A binder for this site had to cover exposed hydrophobic side chains while accommodating the acidic and basic residues scattered among them, on a surface built from both helices and loops. The target was a bacterial protein annotated as containing a tyrosine-specific protein phosphatase domain, and the binder was a nanobody of 113 residues.

Target sequence: MWTWSLNWGEITPYIVVGSCPMTPGDIIRIREETGVSALFSLQHDECLAYWKIDAKAMCHAAKKLKLATMRCPIRDFDVPDMRRNLPRAISTLAHLLRSGHRTYVHCTAGLGRSPLTVLGYLILMENVHKDEAIRLILRGRPDAVPAWEALYGACDDLENLYREDISMRAYELYETGVNQDPLMDWTKAKFAVFKKELIKYVVDQTV

Starting nanobody: DVQLQASGGGSVQAGGSLRLSCVASQNILRLYQVGWYRQVPGSQRERVALITHDVLIYAGSVEGRFTISRDNAKNSIYLQMNNLKPEDSAVYYCRAAYNDGYWGQGTQVTVSS

Predicted structure:
Amino acid sequence: MWTWSLNWGEITPYIVVGSCPMTPGDIIRIREETGVSALFSLQHDECLAYWKIDAKAMCHAAKKLKLATMRCPIRDFDVPDMRRNLPRAISTLAHLLRSGHRTYVHCTAGLGRSPLTVLGYLILMENVHKDEAIRLILRGRPDAVPAWEALYGACDDLENLYREDISMRAYELYETGVNQDPLMDWTKAKFAVFKKELIKYVVDQTV
Amino acid sequence: DVQLQASGGGSVQAGGSLRLSCVASQNILRLYQVGWYRQVPGSQRERVALITHDVLIYAGSVEGRFTISRDNAKNSIYLQMNNLKPEDSAVYYCRAAYNDGYWGQGTQVTVSS
């Protein structure tokens, strides 16, 4: 049986992944010990209720410390919900990082949903190869178990949604002859379109 | 629940080899993150080798000497340990995780100089 403790690991100079704060004191401790300027929660309201976390007190504590806060709720142990919400979660993290925040990304344990979000961010927004991305995560969170299935599923969903744009960009690359490989043209076009669309996803959903 | 049964430990001279096996109770390892961990008394359990999706990861101290593999048809995870050193002596645990994680009971490896 898992027992909560406040713990975290640095993934990059700008990304810290950890367990959830349970009290305002935990938020103070996170700020003091990690130097983050933003908190990004993936906890669902069901998680908050189960752990009896006072969302208003947490919000108030973060505001007093001038921490930026964002949420993208994802249900615990729910791979379809992870798949469905991963584009928004990645976009939100990208927004915080592009705004200059050193960001604390958490779910409840910091072992599933938050490592998965950071994995997707590194691969899709920073073009880090999957092998290096997961090595970075496991260096900071050795016990992380990201649901790869949700990430690949989200990528399939995005590919289907933007197939026309991907096709047009792939054809443009094909005409250059740079890759001399239609699959590579498609793959490069796909990730370029993903990055473009994920950047604007959060901008279109002003908080 | 997934139950994991680890075996293959024993005593060996430095420079020798051992092959650890871990059998899962259900045919579900394909989706799982699987690995081998080790622990000496008084220390924390450390990751030795991991398969996550299709990525293989090794601790620096064992890279080039140990090989993790799995056989999904046999619901088994293996650790081939070559050129063993006394500092490799530990209890070795297998793990399989998909959202939740499951541990084997451990198998002792003792390497004498």

All structures and outcomes described here were computed rather than measured. Residues are numbered sequentially along each chain, not by an antibody scheme.

In the starting model, the binder's CDR2 loop lay against the target's helices, while CDR3 reached target Phe77, Val145 and Glu149. Binder Gln33 in CDR1 and Arg47 in the framework hydrogen-bonded to the backbones of target Ala144 and Pro142, respectively. Each design was made from, and compared with, the best one so far, called the parent sequence.

The first design carried p.Leu31Tyr in CDR1, where leucine only grazed target Glu149. This binder was predicted to bind about as strongly as the parent sequence, which stayed unchanged. Tyrosine rested against Glu149, but the added contact apparently offered little.

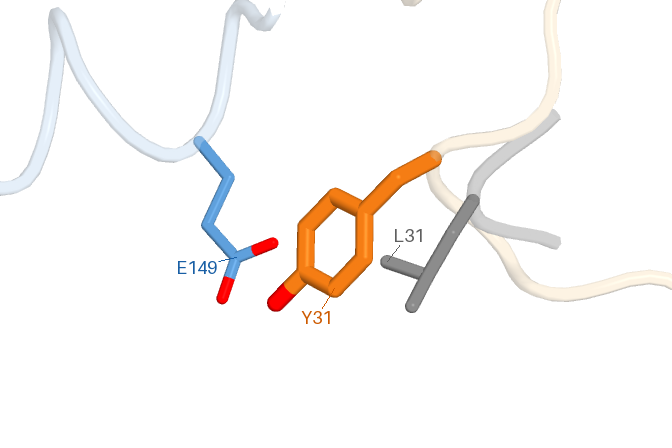
The p.Leu31Tyr swap beside target Glu149, with the old side chain gray, the new one orange and the target residue blue. Throughout, dashed lines are the polar contacts of just the one model drawn; the text follows the consensus of the predictions, so the two can differ.

In CDR3, p.Asn99Phe replaced an asparagine lying against target Phe77. Predicted affinity improved, and this design became the parent sequence. The phenylalanine contacted target Phe77, Val79 and Met82, suggesting that an aromatic ring covered this hydrophobic patch better than a small polar amide.

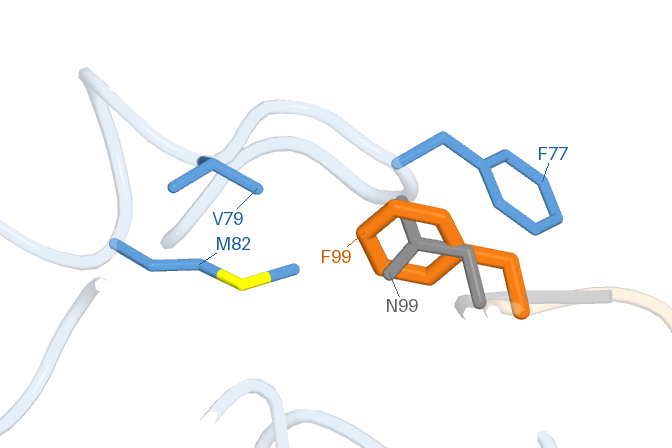
The p.Asn99Phe swap with target Phe77, Val79 and Met82.

The swap p.Leu50Trp changed a CDR2 leucine that lightly brushed target Leu138. Modelled binding was far worse than that of the parent sequence. No reliable binding arrangement emerged, possibly because the bulky indole disturbed the surrounding binder residues.

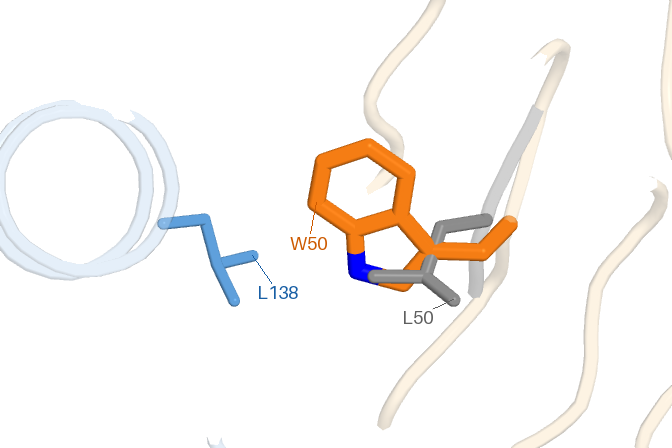
The p.Leu50Trp variant laid onto the earlier design's pose, near target Leu138.

In CDR3, p.Tyr98Ile removed a tyrosine that lay against target Glu149 and hydrogen-bonded to it. The effect on predicted binding was strongly detrimental. Isoleucine made only marginal contact with target Val145, and the likely cost was leaving the glutamate without its polar partner.

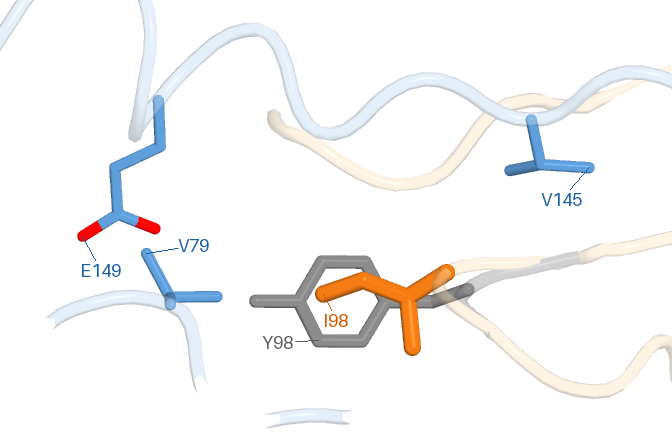
The p.Tyr98Ile swap with target Val79, Val145 and Glu149.

The next design combined p.His53Phe/p.Val55Ala in CDR2. The histidine had contacted target Trp148 and Tyr152, hydrogen-bonding to the latter, while the valine sat against target Asp131 and Ile134. When both swaps entered the binder, predicted affinity fell sharply. The complex could not be modelled with confidence, and neither swap could be blamed individually.

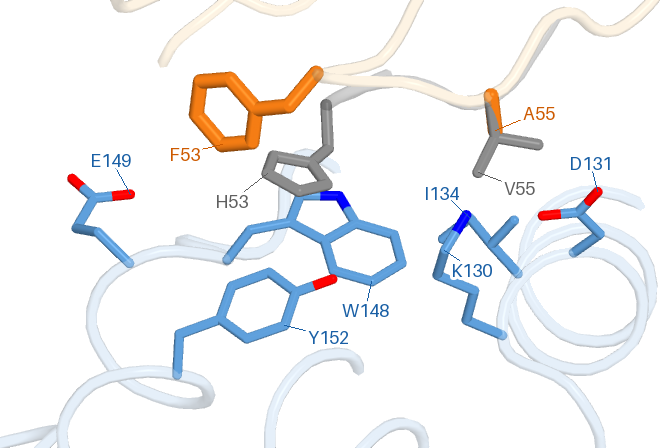
The p.His53Phe/p.Val55Ala variant laid onto the earlier pose, with target Lys130, Asp131, Ile134, Trp148, Glu149 and Tyr152.

Another pair, p.Asp54Tyr/p.Ala97Leu, replaced a CDR2 aspartate salt-bridged to target Lys130 and a CDR3 alanine touching target Val145. This binder was expected to bind far more weakly than the parent sequence, and its placement was uncertain. Loss of the charge pair, crowding by the larger side chains, or both could have been responsible.

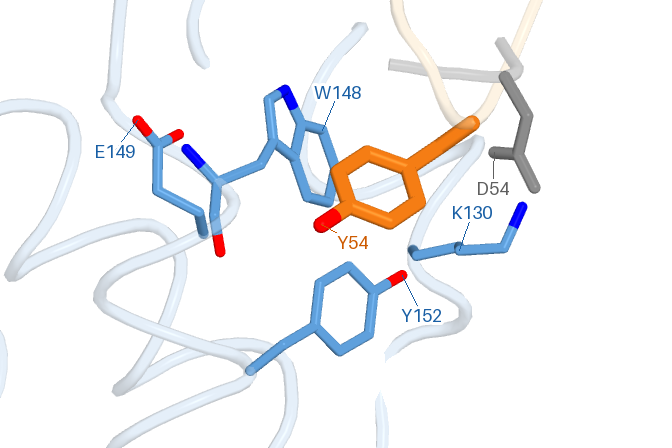
The p.Asp54Tyr swap overlaid on the earlier pose, with target Lys130, Trp148, Glu149 and Tyr152.

With p.Leu50Gly, the CDR2 side chain that skimmed target Leu138 was removed altogether. Computed affinity diminished greatly, and no dependable pose was found. Glycine may have left a gap or loosened the start of the loop.

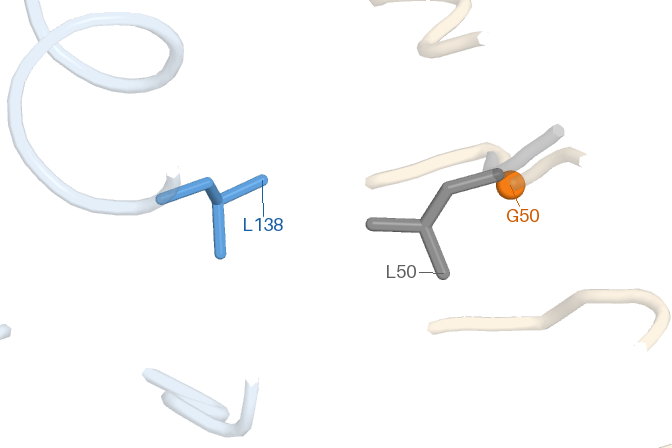
The p.Leu50Gly swap near target Leu138.

The swap p.Leu50Gln gave the same position, at the edge of target Leu138, a polar side chain of roughly similar size. Predicted binding was far worse than that of the parent sequence, again without a trustworthy pose. Leucine's slight target contact did not explain why larger, smaller and polar replacements all fared badly. It may instead have supported the binder's own structure.

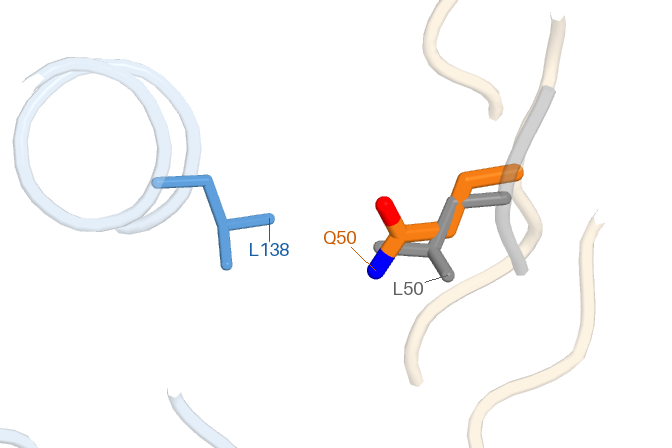
The p.Leu50Gln swap near target Leu138.

Back in CDR3, p.Tyr98Val replaced the hydrogen-bonding partner of target Glu149. The modelled effect on binding was detrimental. Like isoleucine, valine scarcely reached target Val145 and had no polar group to offer the glutamate, which probably accounted for the decline.

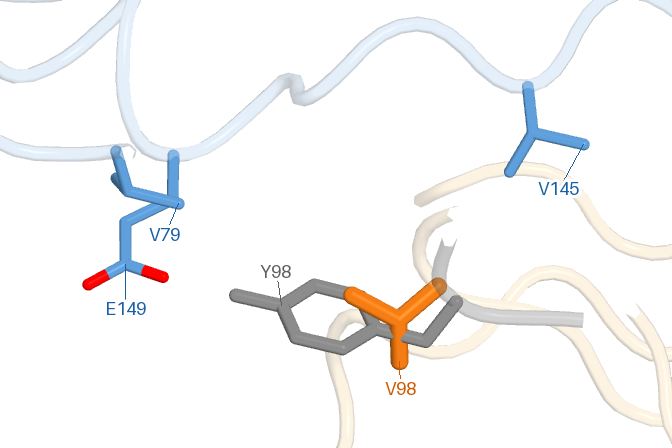
The p.Tyr98Val swap with target Val79, Val145 and Glu149.

The design with p.Val55Ser altered the CDR2 valine nestled against target Asp131 and Ile134. With serine in place, predicted affinity fell steeply, and the binder had no well-defined position on the target. A small polar side chain was presumably a poor cover for the hydrophobic Ile134.

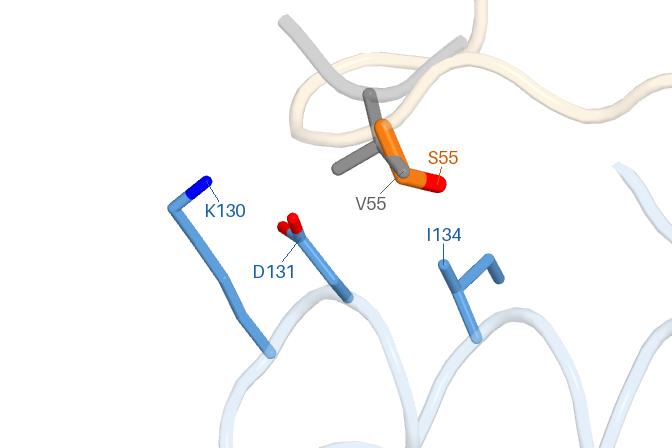
The p.Val55Ser variant laid onto the earlier pose, with target Lys130, Asp131 and Ile134.

Nearby, p.Thr52Leu replaced a CDR2 threonine that touched target Ile134 and hydrogen-bonded to target Trp148. This binder was predicted to bind much more weakly than the parent sequence. No convincing complex was obtained, but leucine lacked the hydroxyl for that bond and may also have been too large.

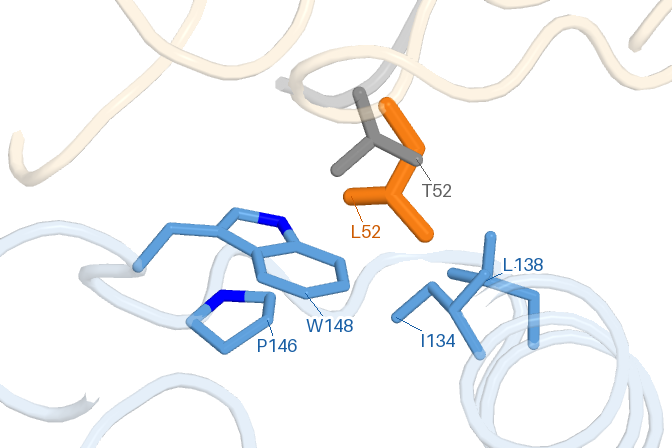
The p.Thr52Leu variant laid onto the earlier pose, with target Ile134, Leu138, Pro146 and Trp148.

The pair p.His53Gly/p.Tyr98Lys removed both the CDR2 histidine contacting target Trp148 and Tyr152 and the CDR3 tyrosine bonded to target Glu149. Predicted affinity improved, and this design became the parent sequence. Lys98 formed a salt bridge with Glu149. Gly53 hardly touched Trp148, but binder Val55 gained contact with target Lys130 and Trp148. Charge pairing may have helped, as may a resettling of CDR2 around the glycine, but neither swap was tested alone.

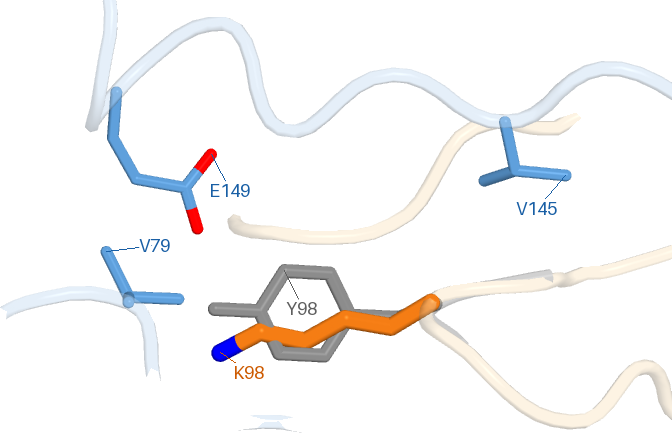
The p.Tyr98Lys swap with target Val79, Val145 and Glu149.

Next, p.Asp54Ser/p.Phe99Leu changed the aspartate paired with target Lys130 and the phenylalanine that now rested on target Phe77 and Met82. Computed binding was far worse than that of the parent sequence. Ser54 only grazed Lys130, while Leu99 contacted target Phe77 and Val79. The backbones of binder Gly53 and Leu56 gained hydrogen bonds to target Lys130 and Arg135, respectively, but binder Val55 lost its contacts with Lys130 and Trp148. The new bonds apparently could not offset the lost salt bridge and packing, although each swap's share remained unknown.

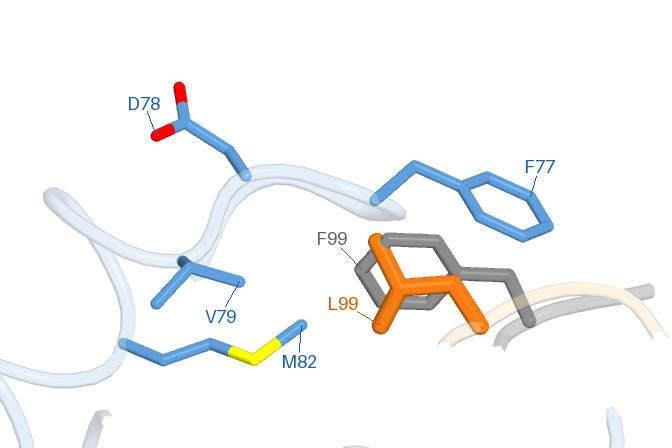
The p.Phe99Leu swap with target Phe77, Asp78, Val79 and Met82.

The swap p.Phe99Trp enlarged the CDR3 ring lying on target Phe77 and Met82. Its effect on predicted binding was neutral, so phenylalanine stayed. Tryptophan kept those contacts and added target Val79, suggesting that the patch accepted a larger aromatic without rewarding it.

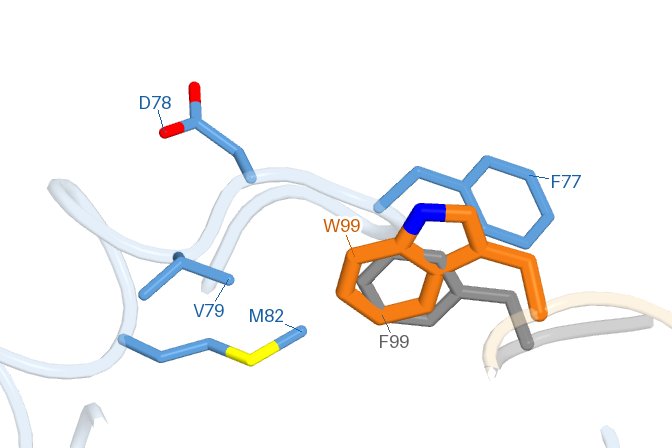
The p.Phe99Trp swap with target Phe77, Asp78, Val79 and Met82.

In p.Phe99Val, a short branched side chain replaced that same ring against target Phe77 and Met82. When valine went in, expected affinity fell. It retained contact only with Phe77 and was probably too short to span the patch.

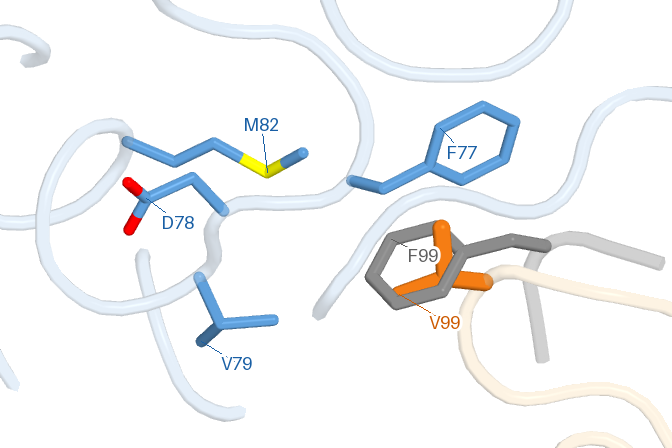
The p.Phe99Val swap with target Phe77, Asp78, Val79 and Met82.

The swap p.Ala97Val enlarged the CDR3 alanine touching target Val145. This binder was predicted to bind about as strongly as the parent sequence, which was kept. Valine contacted the same residue, so the modest extra bulk seemed to be tolerated without benefit.

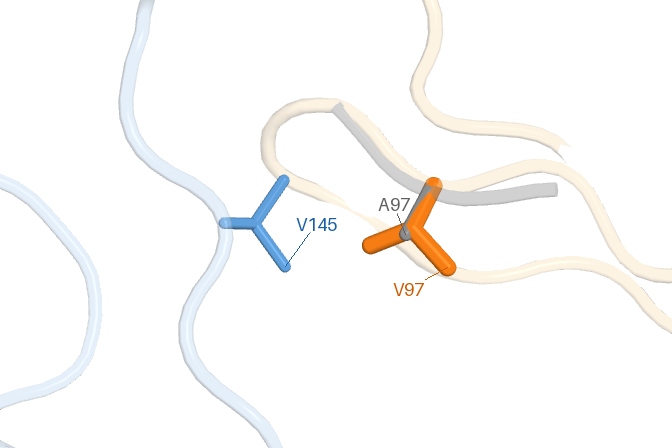
The p.Ala97Val swap beside target Val145.

The best design overall carried p.His53Gly/p.Tyr98Lys/p.Asn99Phe. It was predicted to bind far better than the starting nanobody, and its interface was modelled with confidence.

Final nanobody: DVQLQASGGGSVQAGGSLRLSCVASQNILRLYQVGWYRQVPGSQRERVALITGDVLIYAGSVEGRFTISRDNAKNSIYLQMNNLKPEDSAVYYCRAAKFDGYWGQGTQVTVSS

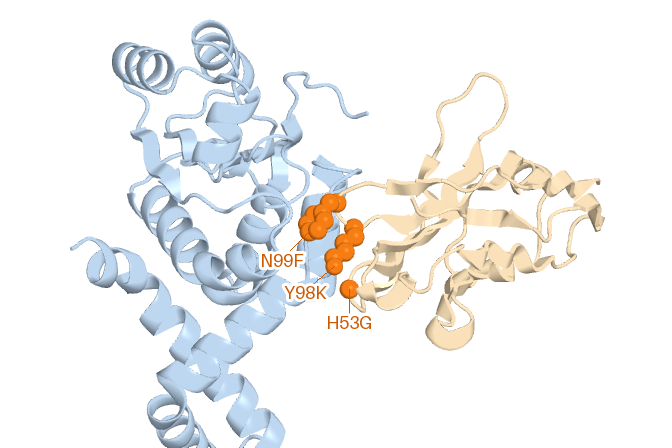
The whole final complex, with the target pale blue, the binder pale orange and the side chains that differ from the start as orange spheres.

For this target, the predictions favored an aromatic side chain at binder position 99, either phenylalanine or tryptophan, over target Phe77 and Met82. At position 98 they favored a polar partner for target Glu149, with lysine plus glycine at position 53 the best combination tried. Alanine or valine at position 97 suited target Val145.

In CDR2, the preferred designs kept Leu50, the small hydrogen-bonding Thr52 beside target Trp148, and the hydrophobic Val55 against target Ile134. They also kept Asp54 opposite target Lys130, though it was only ever changed alongside another swap. Binder Gln33, Arg47 and Ile57 made contacts too, but were never varied. The predictions argued against branched aliphatic residues at position 98, a short side chain at 99, serine at 55, leucine at 52, and treating Leu50 as dispensable because it made so little contact with the target.